Side-chain swaps in a minibinder against a GntR family regulator

The target is a GntR family regulatory protein from Burkholderiaceae.

Target sequence: MNSLRYLNVTPQCGSTCSAIVAALETAIRAGQTLAGDVLPSQRLMADFMGVHNNTVNRAMREAARRGLVSARTRLGTTVIARPKT

Starting binder, 92 residues: HEEEEEEIEREIKKEIKFFAKIGRIVNRKLKKGKFKNKKIKKKYKELFEILIEYALEFLLEFPNGSPRRALREMRKSRKEIEELLKEAKKAQ

Modelled complex:
Amino acid sequence: MNSLRYLNVTPQCGSTCSAIVAALETAIRAGQTLAGDVLPSQRLMADFMGVHNNTVNRAMREAARRGLVSARTRLGTTVIARPKT
Amino acid sequence: HEEEEEEIEREIKKEIKFFAKIGRIVNRKLKKGKFKNKKIKKKYKELFEILIEYALEFLLEFPNGSPRRALREMRKSRKEIEELLKEAKKAQ
């Protein structure tokens, strides 16, 4: 029985959350942060941006879902390595 | 020297507080504020996106960059964001 699948609702990434993810993606593509870099703490990001901690948490989870970062490390959130030729 | 490093750190903390203040003002306005029209609301949304980009850029630079250079860039970006906020308020 798949009761969890019945209740499986993907967390919503609202406009604030989407802005954070877009900024992160842009920074990674521009080379402003490199694969393996440790991002600032979620609390520091939330404080600097003037948003709730849970908004940053949702943004990091969405970025992880997109393969941009690893959001579950003891070191914090890290940029995911990409192969280069 | 240590005294110069403490001054730079104090000034960076001051800039972080300023960015946080503007972020809270803009976010509160977007969530609970009244807008003359959708065009003005979009201007506030764009300002918030710019603020997020700058904040993230500075946070990413901190571990790998010069604090003095970071402070200089933060002050420049703060002035730009202040002007954008002033223009958005004026249009309202």

Every structure and binding outcome here comes from computation, not experiment.

1. Glu53Gln/Asn64Lys changes the binder's second helix, where Glu53 rests against target Ala23 and Asn64 has no lasting partner. In a word, predicted binding is better. Lys64 hydrogen-bonds to the backbone of target Gln32 and forms a salt bridge with target Asp37, while Gln53 only grazes the surface. The long, positive lysine is the likelier contributor, though neither swap is tested alone. This variant becomes the parent.

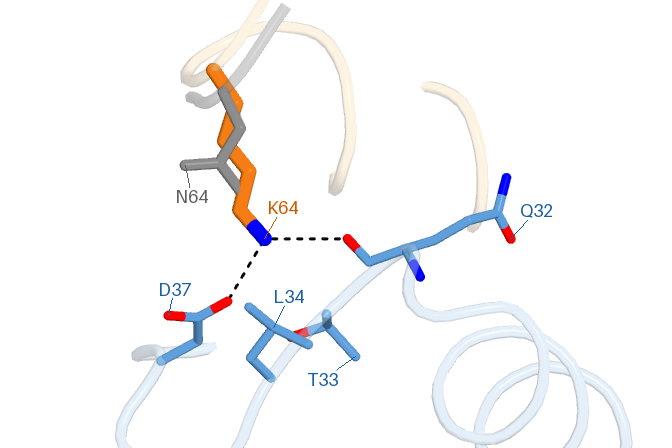
Asn64Lys near target Gln32, Thr33, Leu34 and Asp37, with the old side chain gray, the new one orange and target residues blue. Each close-up shows one of several predicted models, with close polar atoms joined by dashes; the discussion ignores those that don't recur across predictions.

2. Ile52Asp/Leu59Gln alters two second-helix residues: Ile52 touches target Ala19, Ile20 and Met49, and Leu59 touches target Pro40, Leu44, Met45 and Phe48. With these swaps, the modelled complex is far weaker. No reliable binding arrangement emerges. Burying a charge and an amide among hydrophobic residues probably costs them their water without compensation, but their shares cannot be separated.

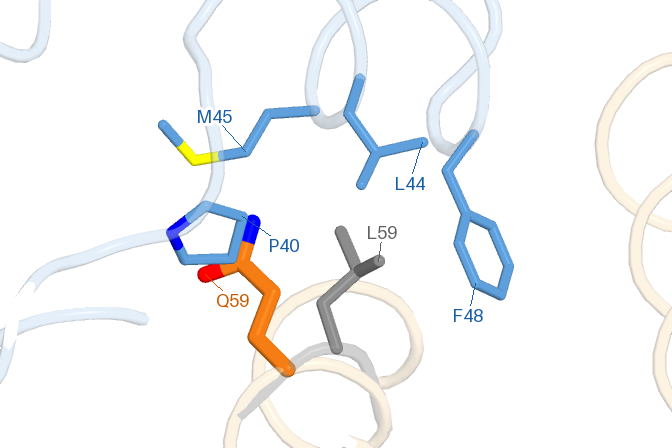
Leu59Gln overlaid on the parent's pose, with target Pro40, Leu44, Met45 and Phe48.

3. Glu57Arg/Glu61Leu replaces two binder glutamates beside target Gln32, which the first contacts and the second just brushes. Against the parent, the pair likely ties on binding. Arg57 still meets that glutamine, and Leu61 has no regular contact. Charge seems to matter little beside this neutral loop residue, and the parent stays.

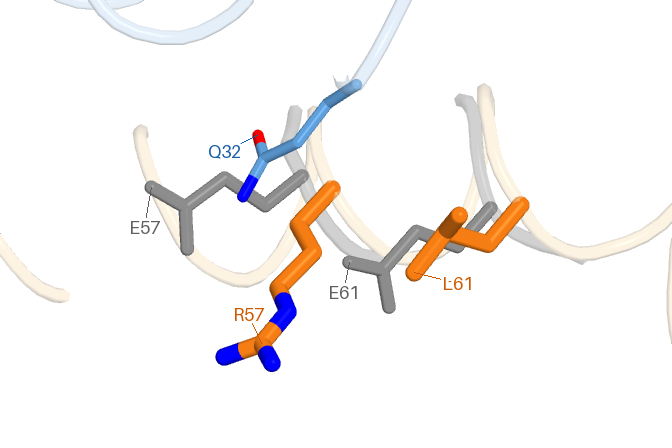
Glu57Arg/Glu61Leu beside target Gln32.

4. Phe19Lys/Leu60Val changes first-helix Phe19, which lies against target Phe48, and second-helix Leu60, which meets target Thr33. The computed call on binding is greatly weakened. The binder cannot be placed with confidence. Trading an aromatic ring for a charge beside a hydrophobic patch is a plausible cause, although the shorter valine may contribute.

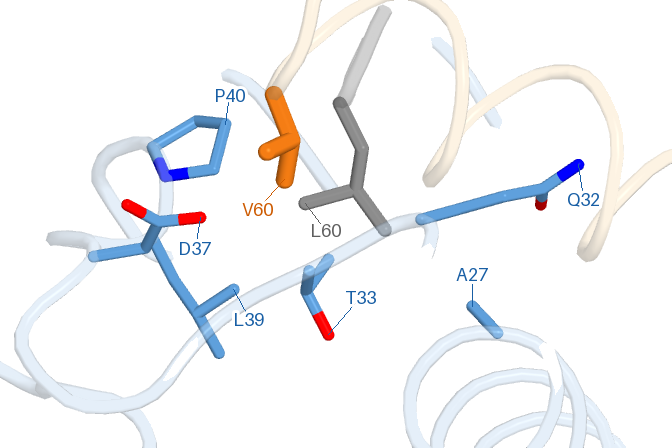
Leu60Val among target Ala27, Gln32, Thr33, Asp37, Leu39 and Pro40.

5. Gly23Tyr/Ala55Leu enlarges two small binder residues: Gly23 skims target Met49 and Gly50, and Ala55 touches target Phe48. This pair is predicted to hurt binding badly. The model offers no trustworthy complex, and so no new contacts to inspect. Crowding is a reasonable guess, from either side chain or from both together.

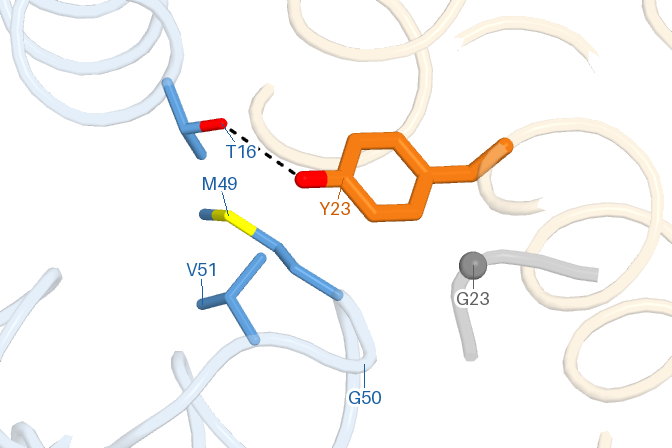
Gly23Tyr near target Thr16, Met49, Gly50 and Val51.

6. Glu57Arg/Leu60Ala changes the binder residues that meet target Gln32 and Thr33, respectively. The predicted effect, summed up, is neutral. Arg57 has no stable partner, and Ala60 hardly reaches the threonine. Binder Leu56 and Leu59 shed some contacts while binder Phe48, Ile52 and Tyr54 gain others, which may even out. A large side chain at 60 appears dispensable, but the parent is kept.

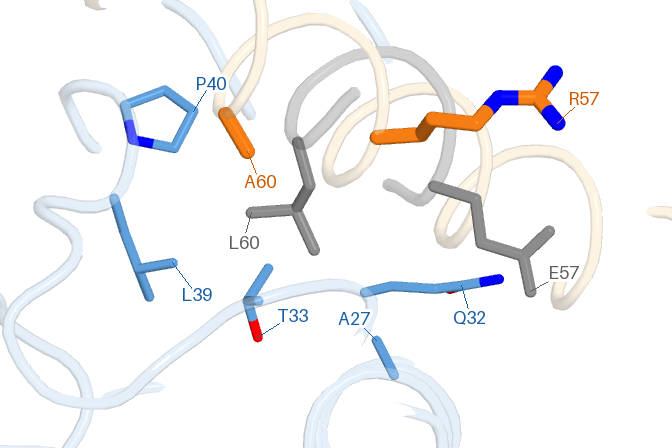
Leu60Ala and Glu57Arg with target Ala27, Gln32, Thr33, Leu39 and Pro40.

7. Glu46Asp/Glu57Asp shortens two binder acids, of which Glu46 has no regular target contact and Glu57 leans on target Gln32. Once they are shortened, the modelled complex is about as tight as before. Asp46 stays free, Asp57 hydrogen-bonds to the glutamine, and binder Ile52 loses target Ala19. A hydrogen bond at the rim probably earns little because water can supply the same thing. Neither swap is retained.

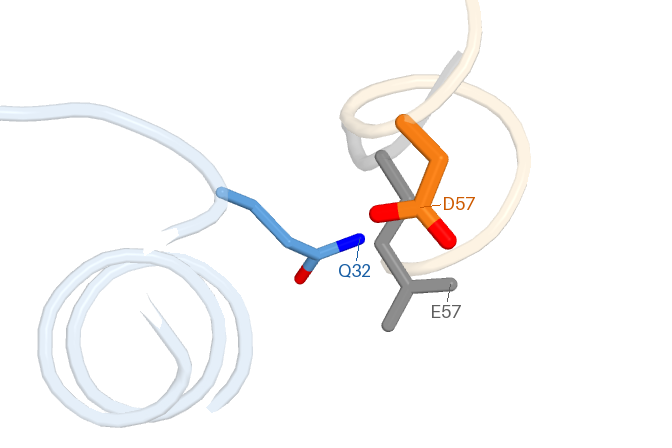
Glu57Asp beside target Gln32.

8. Gly23Leu/Leu59Tyr changes the binder glycine that skims target Met49 and Gly50, along with the leucine against target Pro40, Leu44, Met45 and Phe48. Compared with the parent, it likely wins on binding by a wide margin. Leu23 settles against target Met49, and Tyr59 keeps the leucine's partners while hydrogen-bonding to the backbone of target Pro40. Binder Ala55, Phe62 and Pro63 gain contacts, though binder Phe19 leaves target Phe48.

Tyrosine seems suited to a hydrophobic site with a backbone acceptor at its edge, and flexible leucine may fit at 23 where a rigid ring might not. Credit belongs to the pair, which becomes the new parent.

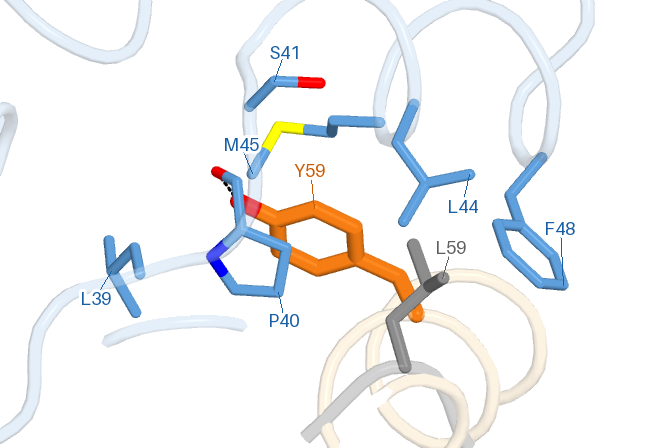
Leu59Tyr among target Leu39, Pro40, Ser41, Leu44, Met45 and Phe48.

9. Ile16Val/Pro63Gly trims binder Ile16, which touches target Phe48, and binder Pro63, which touches target Pro40. Here the predicted verdict on binding is improved. Val16 keeps its partner, while Gly63 makes only glancing contact. Binder Gln53 closes on target Ala23, and binder Ala55 loses target Phe48. These contacts do not explain the gain, although glycine might let the end of the second helix relax. Both swaps pass into the parent.

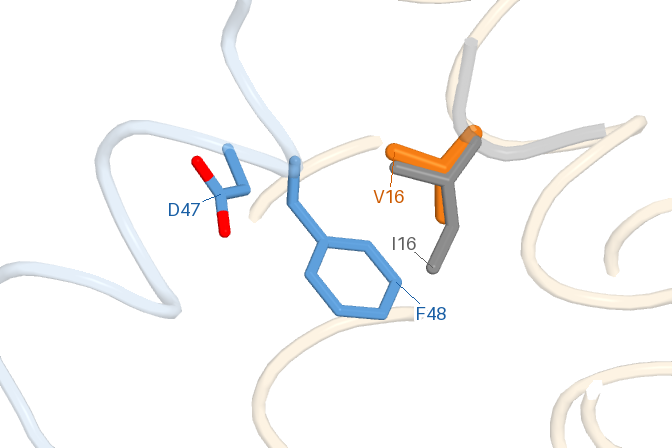
Ile16Val beside target Asp47 and Phe48.

10. Ala20Gly/Phe58Gln removes a binder methyl group that grazes target Asp47 and Gly50, and a binder ring that lies against target Phe48. The pair is expected to hurt binding. Gln58 still reaches the target's ring, Gly20 only brushes target Gly50, and binder Gln53 slips off target Ala23. An amide is probably a poorer neighbour for an aromatic ring, though glycine could also loosen the first helix.

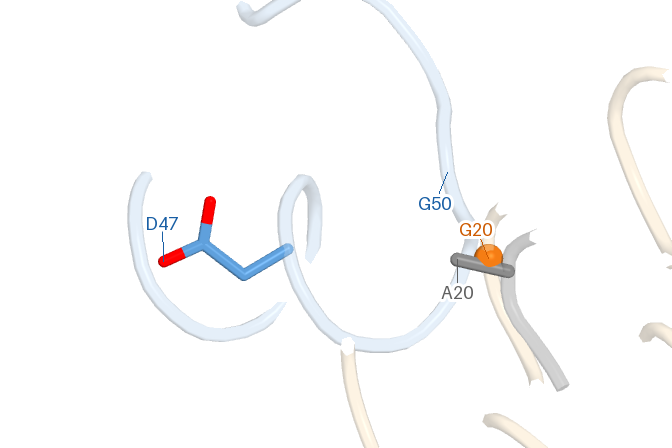
Ala20Gly near target Asp47 and Gly50.

11. Ala20Gly/Pro67His again removes the methyl near target Asp47 and Gly50, now alongside a third-helix proline with no lasting target contact. One word covers the predicted effect: neutral. His67 also stays clear, Gly20 brushes target Gly50, and a hydrogen bond from binder Glu57 to target Gln32 disappears. The parent stands. Since glycine at 20 is tolerated here, Phe58Gln looks the likelier cause of the previous loss.

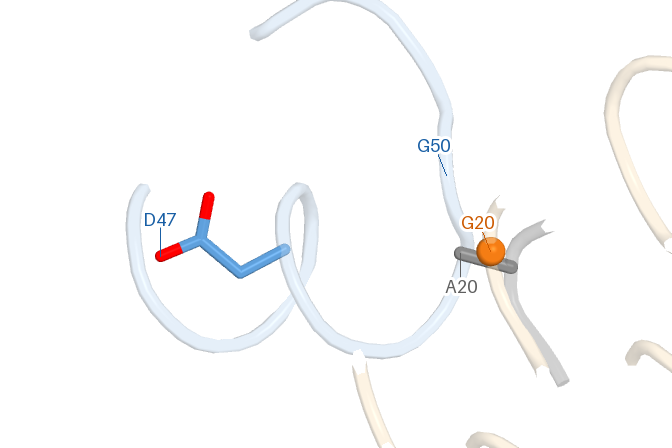
Ala20Gly with target Asp47 and Gly50.

12. Phe48Trp/Leu60Val enlarges the binder's own Phe48, which sits on target Thr16 and Ala19, and shortens the leucine at target Thr33. With both in place, the computed complex is weaker. Trp48 additionally reaches target Ser15, and Val60 adds target Gln32, but binder Glu57 loses its hydrogen bond. The indole may fit awkwardly, or valine may suit the helix poorly. Val60 does allow a defined complex on this parent, which casts some suspicion on Phe19Lys in variant 4.

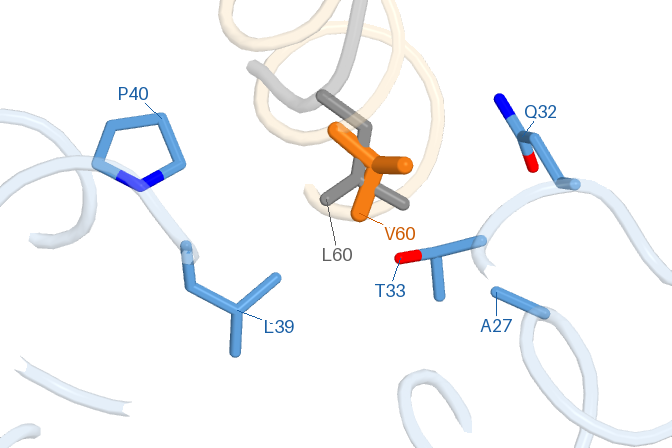
Leu60Val with target Ala27, Gln32, Thr33, Leu39 and Pro40.

13. Leu47Phe/Glu82Lys changes residues in the binder's second and third helices, neither in regular contact with the target. Set against the parent, it likely ties on binding. The new side chains also stay off the interface, which presumably explains why added bulk and a reversed charge go unnoticed. The parent is unchanged.

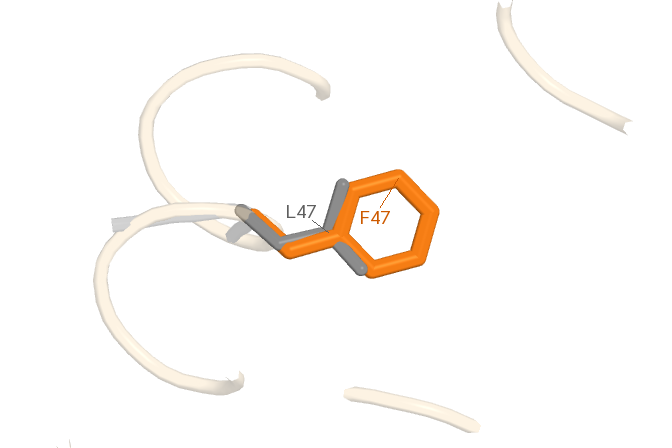
Leu47Phe, with no target residue close enough to be drawn.

14. Glu49Asp/Leu60Glu changes binder Glu49, which just reaches target Ala19, and binder Leu60, which rests on target Thr33. The modelled call on binding is weakened. Asp49 remains marginal, Glu60 hydrogen-bonds to the threonine, and binder Arg24 loses target Gly50. The new bond may not repay the cost of partly burying a carboxylate, though Asp49, a poorer helix former, could share the blame.

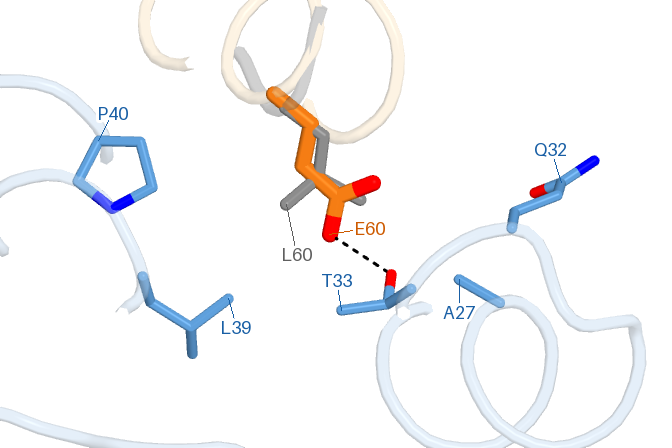
Leu60Glu among target Ala27, Gln32, Thr33, Leu39 and Pro40.

15. Ala55Leu/Phe58Met changes binder Ala55, now against target Met49, and binder Phe58, against target Phe48. Together they are predicted to hurt binding. Both replacements keep those partners, but binder Leu23, Arg24 and Glu57 lose their links to target Met49, Gly50 and Gln32, respectively. Leucine may wedge the surfaces apart, consistent with variant 5, while methionine gives up ring-to-ring contact. Either could account for the loss.

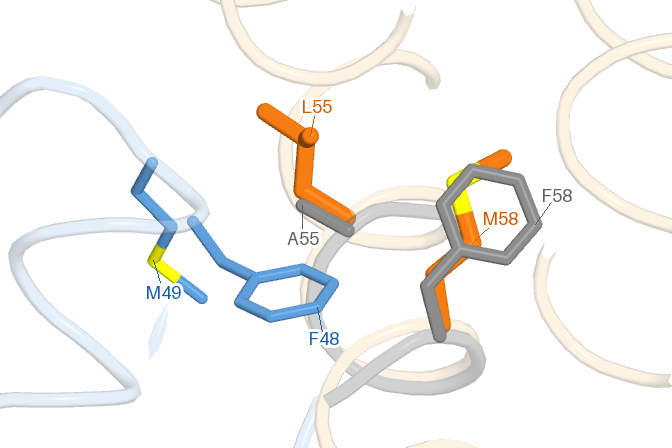
Ala55Leu/Phe58Met against target Phe48 and Met49.

16. Phe58Met/Tyr59Phe replaces the binder ring beside target Phe48 and removes the tyrosine hydroxyl that bonds to the backbone of target Pro40. In brief, predicted binding is far worse. Met58 and Phe59 keep the hydrophobic partners, but that hydrogen bond is gone, and binder Ile52 loses target Met49. Phe58Met also appears in the milder loss of variant 15, so the missing hydroxyl is the leading suspect, although no variant isolates it.

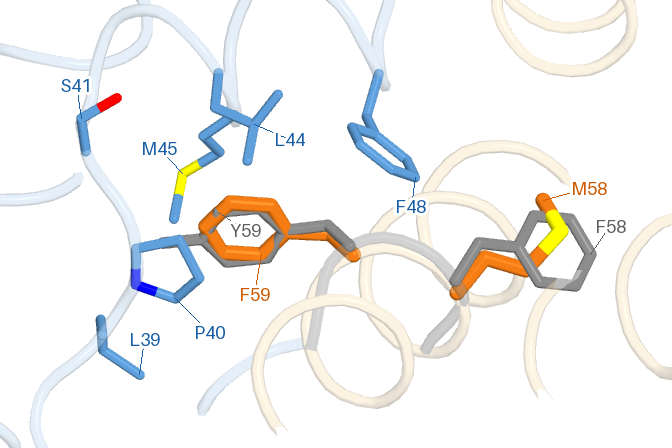
Tyr59Phe and Phe58Met with target Leu39, Pro40, Ser41, Leu44, Met45 and Phe48.

The best design overall is variant 9, which carries Ile16Val/Gly23Leu/Glu53Gln/Leu59Tyr/Pro63Gly/Asn64Lys. Its interface is modelled with confidence, and it is predicted to bind far better than the starting design.

Final binder: HEEEEEEIEREIKKEVKFFAKILRIVNRKLKKGKFKNKKIKKKYKELFEILIQYALEFYLEFGKGSPRRALREMRKSRKEIEELLKEAKKAQ

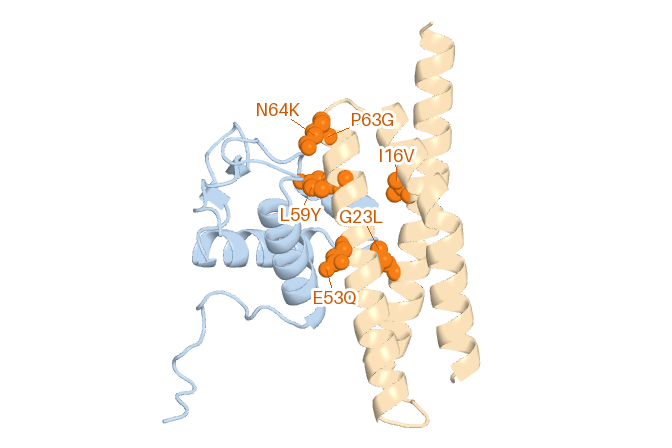
The whole final complex, with the target pale blue, the binder pale orange and side chains that differ from the start as orange spheres.

The predictions favor a binder that covers the target's hydrophobic helical surface and adds hydrogen bonds to the neighbouring loop backbone. Target Phe48 is the hub, surrounded by binder Val16, Phe58, Tyr59, Phe62 and Met74. Target Met49 receives binder Leu23, Ile52, Ala55 and Leu56, while binder Phe48, Ile52 and Leu56 also cover the target helix from Thr16 to Leu24.

With the caveat that all swaps come in pairs, the favored binder side chains are tyrosine at 59, whose hydroxyl reaches the backbone of target Pro40, and lysine at 64, which reaches that of target Gln32. Aliphatic residues suit 23 and 52, phenylalanine suits 48 and 58, and 55 appears best left small. Position 60 accepts leucine or alanine, and 20, 46, 47, 57, 61, 67 and 82 tolerate the changes tried.

The same predictions argue against charge at binder positions 19, 52 and 60, amides at 58 and 59, and dropping the hydroxyl at 59. They also discourage extra bulk at 48 or 55 and tyrosine at 23. An added contact or hydrogen bond seems worthwhile only when it leaves the hydrophobic fit intact.